The target, a helix-turn-helix domain-containing protein from Blautia: METISELEAIEIFGDNLRDLMEDVRINQSELAKESRLTQCTISKYLNKQRMPSMKAIMNLCHALNCDYNDLLPDYYLVR

The starting design, a 71-residue minibinder: SPREAFVEKYREIAEKFIEKAGEFAEPLRRMLERALESGSIDRMINALFLAIELIREEENGEGAEELAEEQ

Predicted starting complex, target first:
Amino acid sequence: METISELEAIEIFGDNLRDLMEDVRINQSELAKESRLTQCTISKYLNKQRMPSMKAIMNLCHALNCDYNDLLPDYYLVR
Amino acid sequence: SPREAFVEKYREIAEKFIEKAGEFAEPLRRMLERALESGSIDRMINALFLAIELIREEENGEGAEELAEEQ
């Protein structure tokens, strides 16, 4: 079920992002600056309200020095 | 071998996507190389999907609303 899989991915992404921010000790304002995303967008990710674009994922990985697998489940993008 | 044939094709496709990635070429290359080094076909396929979506976003101008303008 795509809807269930997408909802699961949004929840996993939000939880992973929050965990990584805690590990790095970076707040939303700092992450927005480092990732070149808006603070509003980051807030929506943390509140599990939307899935990031691929540009956003790339920027987050750079800012957090992580790989996309640290943020997304492997099976999310493979149908 | 089917695996070696897949890896060879993966490298060819990856380079084409990297050429189209513009400013994201370096992070995309890093992502595609990590998937290849993992040895996981599933990770490599997932990485190609991410590359396809990135290129589609670039061509359509999508995702800009998430991005802050650089000062």
């Amino acid at each position: 079920m795509e809807t269930i899989s997408e909802l699961e991915a949004i929840e996993i992404f939000g939880d992973n992002l929050r965990d990584l921010m805690e590990d790095v000790r970076i707040n939303q304002s700092e992450l927005a600056k480092e990732s070149r995303l808006t603070q509003c967008t980051i807030s929506k990710y943390l509140n599990k309200q939307r899935m990031p674009s691929m540009k956003a994922i790339m920027n987050l990985c750079h800012a957090l020095n992580c790989d996309y697998n640290d943020l997304l489940p492997d099976y999310y993008l493979v149908r | 071998s089917p695996r070696e044939a897949f890896v060879e094709k993966y490298r060819e496709i990856a380079e084409k996507f990297i050429e189209k990635a513009g400013e994201f070429a370096e992070p995309l290359r890093r992502m595609l190389e990590r998937a290849l080094e993992s040895g996981s076909i599933d990770r490599m396929i997932n990485a190609l999907f991410l590359a396809i979506e990135l290129i589609r976003e670039e061509e359509n101008g999508e995702g800009a609303e998430e991005l802050a303008e650089e000062q």

The site centred on the target helix bearing Met54, Lys55 and Met58. Target Asp67, Tyr68 and Asp74 lay to one side, and a largely polar patch including Arg36, Thr38, Tyr45 and Arg50 lay to the other. The binder met this surface with its second and third helices, the loop holding Phe24, and an acidic tail. All structures here were computer models, and all binding outcomes were predictions drawn from them, not measurements. Each variant was made from the best design so far, called the parent, and compared with it.

The first variant was Met31Leu/Asp42Leu/Glu57Leu. Met31, in helix 2, had rested against target Met58 and Tyr68. In helix 3, Asp42 had no steady partner, while Glu57 hydrogen-bonded to the backbone of target Met54 and Lys55. When these substitutions were introduced, the predicted complex was weaker. The binder could not be placed reliably. Leucine's side chain cannot form the bonds Glu57 made, a plausible cause, though the other changes may have contributed.

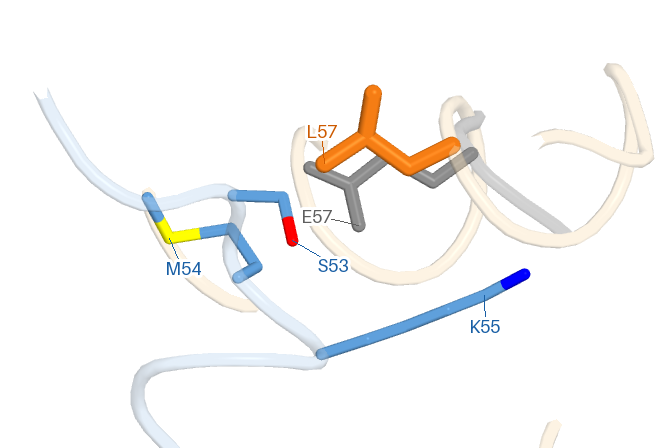
Glu57Leu laid onto the parent's pose, with the old side chain gray, the new one orange, and target Ser53, Met54 and Lys55 blue. Throughout, dashed lines are the polar contacts of just the one model drawn; only those that persist from model to model count as bonds in the text.

Arg34Lys/Leu50Gln/Glu66Met spanned both helices and the tail. Arg34 had formed a salt bridge with target Asp67, Leu50 had lain against target Met54, Tyr68 and Leu77, and Glu66 had hydrogen-bonded to target Thr38, Tyr45 and Ser53. Once the binder carried all three, its expected affinity fell. No dependable pose emerged, and the loss could not be assigned to any one substitution.

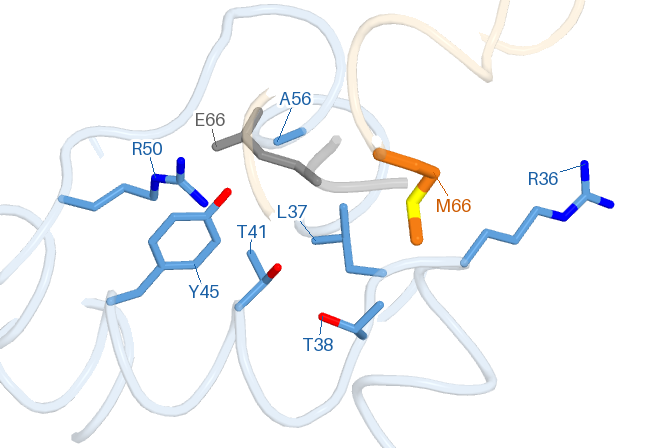
Glu66Met with target Thr38, Thr41, Tyr45 and Arg50.

Glu66His changed only that tail glutamate, which had also leaned on target Thr41. For this substitution, the prediction was that binding roughly held, and the parent stayed. Histidine merely grazed target Leu37, Ser53 and Ala56, while binder Ala47 gained contact with target Tyr68. The glutamate's hydrogen bonds were apparently dispensable in this design, or their loss was offset.

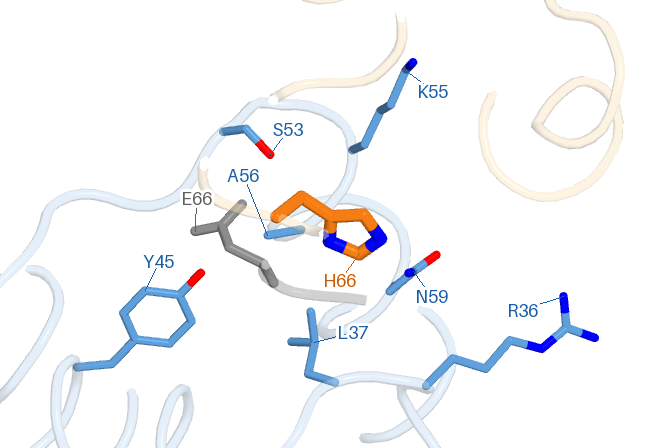
Glu66His with target Leu37, Tyr45, Ser53 and Ala56.

Leu50Asn put a polar amide in helix 3, where leucine had touched target Met54, Tyr68 and Leu77. When it was introduced, the modelled complex was tighter, and the variant became the parent. Asn50 stayed against target Met54 and hydrogen-bonded to Tyr68, suggesting that the tyrosine hydroxyl welcomed a polar neighbour. Binder Glu23 and Arg30 gained salt bridges to target Arg36 and Asp67, respectively, although binder Asn46 lost its bond to the backbone of target Asp74.

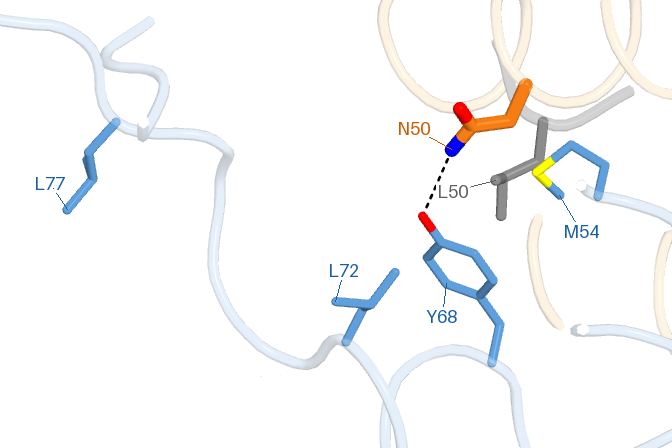
Leu50Asn with target Met54, Tyr68, Leu72 and Leu77.

Asn46Phe placed an aromatic ring one turn earlier in helix 3, where asparagine had rested on target Met1. With the binder carrying it, predicted affinity fell sharply. The model gave no trustworthy arrangement of the two proteins, so contacts could not explain the drop. The ring may have been hard to accommodate in this particular parent.

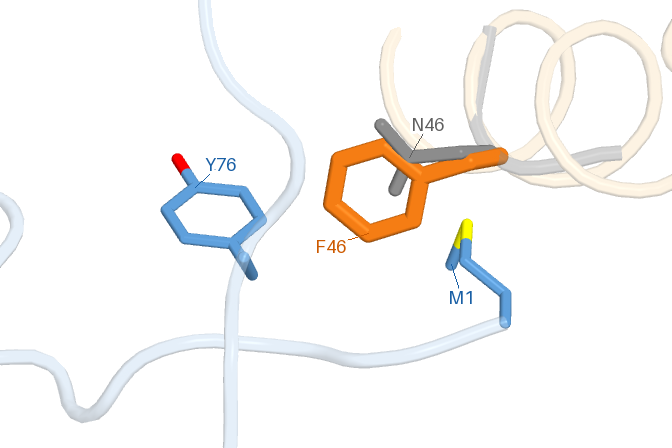
Asn46Phe laid onto the parent's pose, with target Met1 and Tyr76.

Glu57His replaced the helix 3 glutamate that sat against target Ser53 and Met54 and bonded to the backbone of Met54 and Lys55. The computed consequence was much worse binding, and the binder's position became uncertain. A carboxylate suits the exposed backbone NH groups at the start of a helix, and histidine probably could not fill that role.

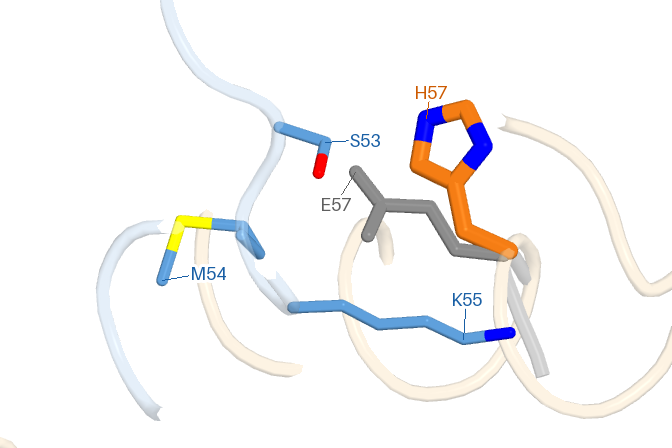
Glu57His laid onto the parent's pose, with target Ser53, Met54 and Lys55.

Glu23Met/Arg34Ser/Glu66Asp altered residues that had formed salt bridges with target Arg36, Asp67 and Arg50, respectively. When the three were introduced, the predicted complex was weaker. Met23 found no steady partner, Ser34 only brushed target Asp67, and binder Arg30 lost its bridge to that aspartate too. Asp66 kept its links to target Tyr45 and Arg50 but not Thr38. The lost charge pairs were a likely cost, though none was tested alone.

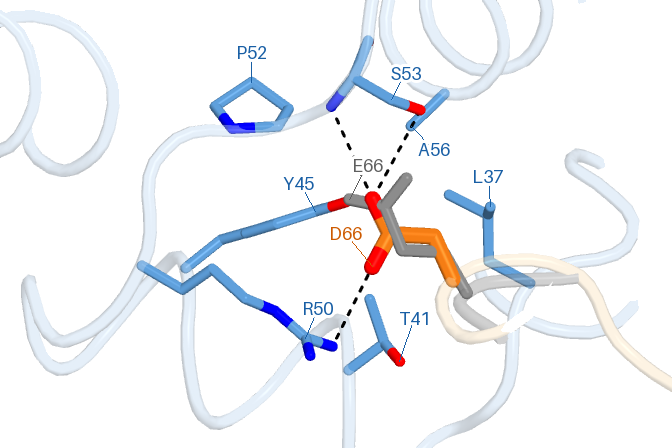
Glu66Asp with target Thr41, Tyr45, Arg50 and Ser53.

Asn50Tyr/Glu57Val/Glu65Asp changed the asparagine bonded to target Tyr68, the glutamate holding the target backbone at Met54 and Lys55, and a tail glutamate paired with target Arg50. Once the binder carried these, its expected affinity fell. No pose was reliable enough to interpret. The result fitted a need for Glu57, but the bulk of Tyr50 could also have mattered.

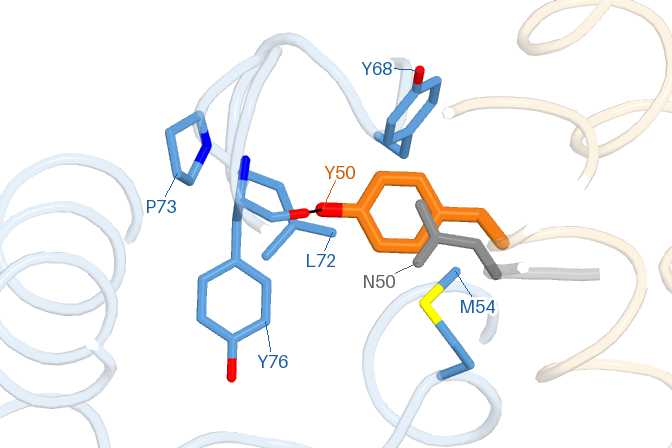
Asn50Tyr with target Met54, Tyr68, Leu72 and Tyr76.

Arg43Lys kept the positive charge of a helix 3 residue that had only skimmed target Met1. For this substitution, the prediction was that binding worsened. Lys43 lay against target Asp74, and the contacts offered no clear reason for the decline.

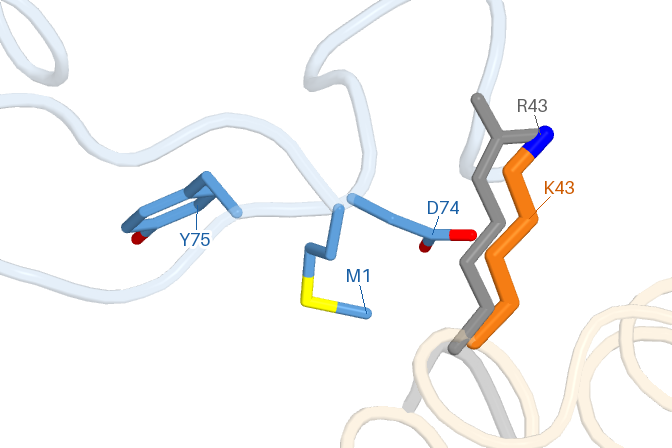
Arg43Lys with target Met1, Asp74 and Tyr75.

Ile45Thr put a smaller, more polar side chain at a helix 3 position with no lasting target contact. When it was introduced, the modelled complex was tighter, and the substitution was carried forward. Thr45 did not engage the target either, but binder Asn50 now packed against target Tyr68 and binder Leu54 against target Met58, while binder Glu65 eased off target Arg50. The benefit was probably indirect, through the seating of helix 3.

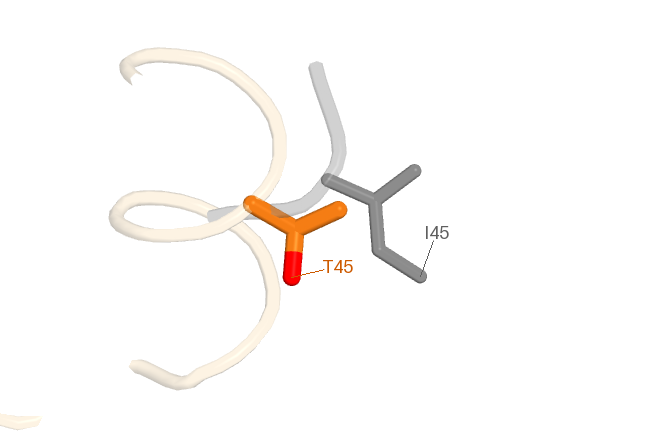
Ile45Thr, with no target residue near enough to draw.

Phe24Gln/Glu65Lys/Leu67Ser changed three loop residues. Phe24 had covered target Lys55, Met58 and Asn59, whereas Glu65 and Leu67 made only glancing contacts around target Thr38. With the binder carrying this set, predicted affinity fell steeply, and no convincing pose remained. Removing the ring from target Met58 and putting a positive charge near target Arg50 were both plausible causes.

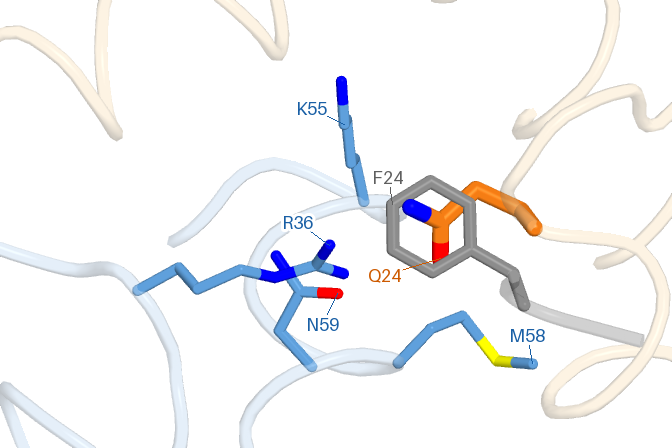
Phe24Gln with target Arg36, Lys55, Met58 and Asn59.

Glu58Ile/Ala64Asp/Glu66Asp altered the end of helix 3 and the tail. Glu58 had paired with target Lys55, Ala64 had no regular partner, and Glu66 had hydrogen-bonded to target Thr38, Tyr45 and Ser53. The computed consequence was improved binding, making this the parent. Ile58 scarcely reached target Lys55, but Asp64 took over the salt bridge. Asp66 bonded to target Tyr45 and the Ser53 backbone and paired with target Arg50. Binder Arg30 traded its bridge to target Asp67 for a hydrogen bond to Asn65. The tail's acids may have matched the target's charges better, though Asp66 had also appeared in a weaker variant and could not take sole credit.

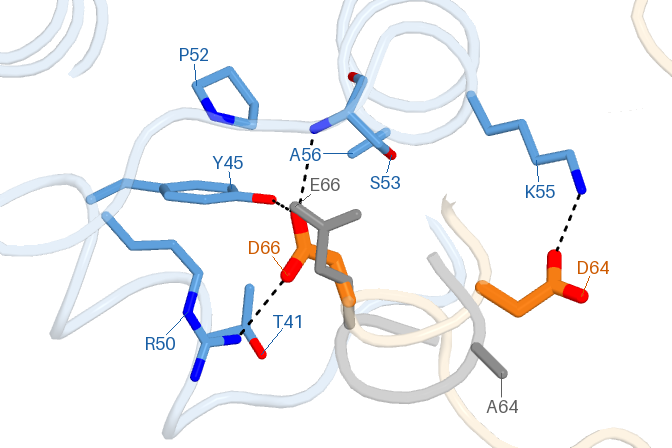
Glu66Asp and Ala64Asp with target Tyr45, Arg50, Ser53 and Lys55.

Asp66Val removed the carboxylate that engaged target Tyr45, Arg50 and Ser53. When it was introduced, the predicted complex was weaker. Val66 touched target Thr41 and made a backbone hydrogen bond with Thr38. Binder Glu65 picked up target Arg50, but binder Arg30, Arg43 and Asn46 lost hydrogen bonds. Since histidine had been tolerated here earlier, either polarity was what counted or this parent depended more on the acid.

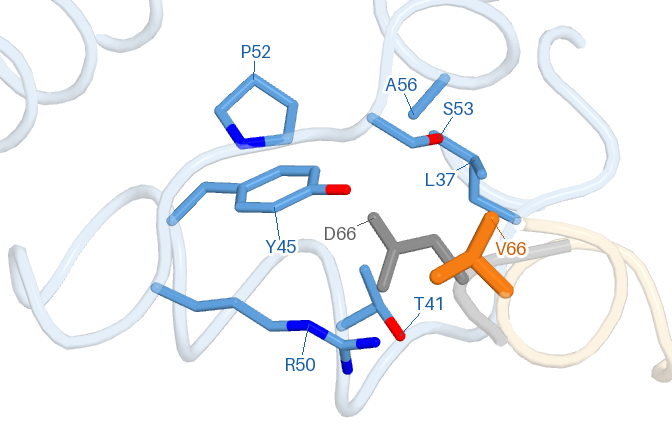
Asp66Val with target Thr41, Tyr45, Arg50 and Ser53.

Glu26Ile/Leu54Phe/Asp66Ser changed the same aspartate and a residue in each contacting helix. Glu26 had hydrogen-bonded to target His62, and Leu54 had nestled among target Met54, Lys55 and Met58. Once the binder carried these, its expected affinity fell markedly. The pose shifted, with Phe54 keeping leucine's neighbours and neither Ile26 nor Ser66 holding steady contact. Lost polar anchors, extra bulk at the centre, or both may have displaced the binder.

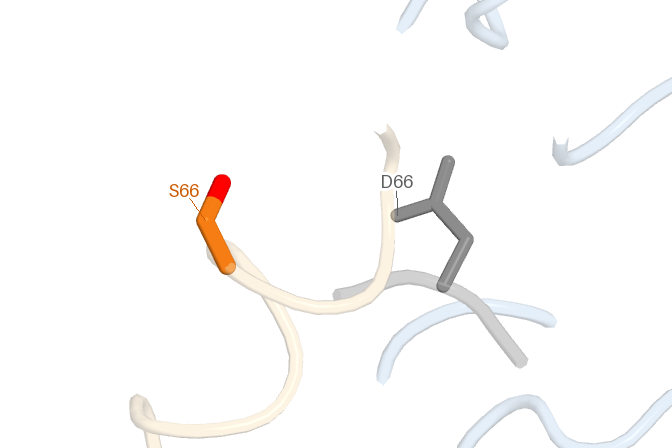
Asp66Ser, with the parent laid onto the new pose and no target residue near enough to draw.

Met31Tyr enlarged a helix 2 residue that by then touched only target Tyr68. For this substitution, the prediction was that binding improved, and it was kept. Tyr31 lay against both Asp67 and Tyr68 of the target, while binder Arg43 went from hydrogen bonding with target Asn69 to packing against it. The broad ring probably covered this partly polar surface better than methionine had.

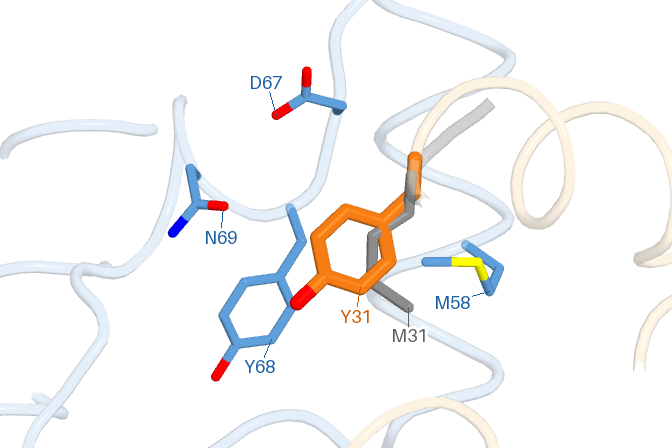
Met31Tyr with target Met58, Asp67, Tyr68 and Asn69.

Phe24Arg/Glu57Tyr/Leu67Asn replaced three residues that had all touched target Lys55, with Phe24 also covering target Met58 and Glu57 bonding to the target backbone. When they were introduced, the modelled complex was far weaker. The binder shifted, and Tyr57 hydrogen-bonded to target Lys55 without reproducing the backbone bonds. Arg24 still met target Met58, and Asn67 bonded to target Arg36, Thr38 and Thr41. These new peripheral bonds apparently could not make up for the disturbed centre.

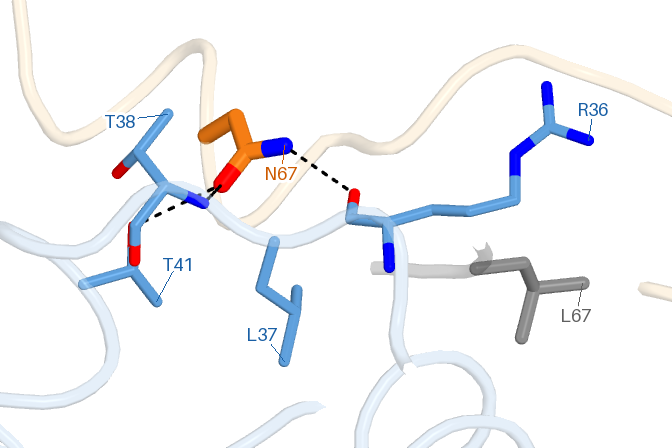
Leu67Asn, with the parent laid onto the new pose, beside target Arg36, Leu37, Thr38 and Thr41.

Asn46Phe/Glu69Pro changed an asparagine that now rested on target Asp74 and a tail glutamate with no steady contact. With the binder carrying both, predicted affinity rose, and the variant replaced the parent. Phe46 spread across target Met1, Asp74 and Tyr76, where methionine and tyrosine offered suitable partners for a ring. Pro69 stayed clear of the target but may have stiffened the tail. Asn46Phe alone had fared much worse earlier, so the proline, the intervening substitutions, or both presumably made the difference.

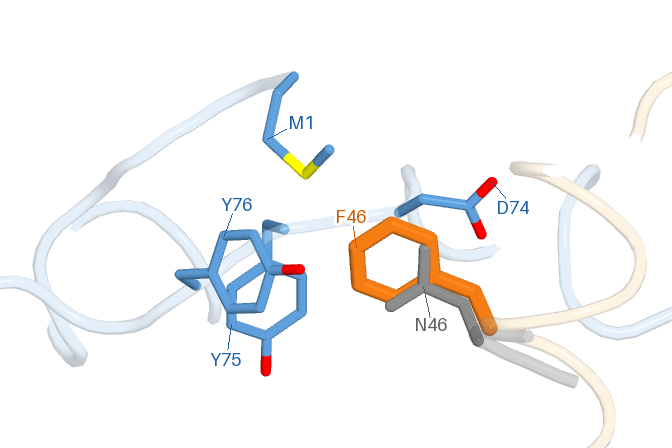
Asn46Phe with target Met1, Asp74, Tyr75 and Tyr76.

That variant was the best overall and was predicted to bind far better than the starting design. It carried Met31Tyr/Ile45Thr/Asn46Phe/Leu50Asn/Glu58Ile/Ala64Asp/Glu66Asp/Glu69Pro.

Its sequence: SPREAFVEKYREIAEKFIEKAGEFAEPLRRYLERALESGSIDRMTFALFNAIELIREIENGEGDEDLAPEQ

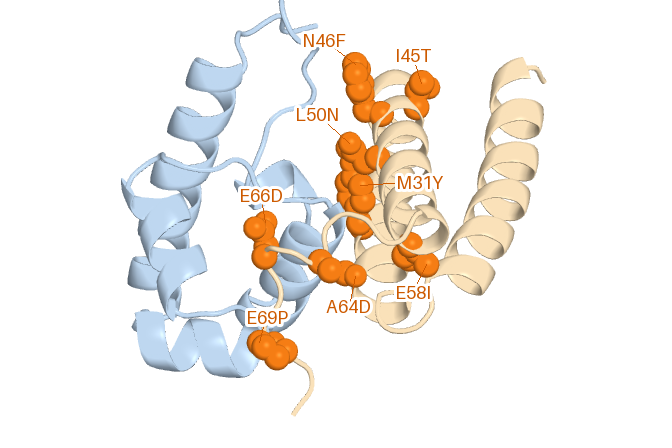
The final complex, with the target pale blue, the binder pale orange, and side chains that differ from the start as orange spheres.

The predictions favored a hydrophobic centre, with binder Phe24, Pro27, Leu28 and Leu54 around target Met58, and Glu57 holding the target backbone at Met54 and Lys55. Every variant that replaced Phe24, Leu54 or Glu57 fared worse, although only Glu57 was changed alone. Beside target Tyr68, the models preferred tyrosine at binder position 31 and a small polar amide at 50. They also preferred threonine to isoleucine at 45, off the contact surface, while phenylalanine at 46 depended on its context.

Around that centre, the predictions favored complementary charge: binder Arg34 and Arg43 facing target Asp67 and Asp74, and binder Asp64 and Asp66 facing target Lys55 and Arg50. They argued against lysine at 43, a hydrophobic residue at 66, and giving up central contacts in exchange for hydrogen bonds at the rim.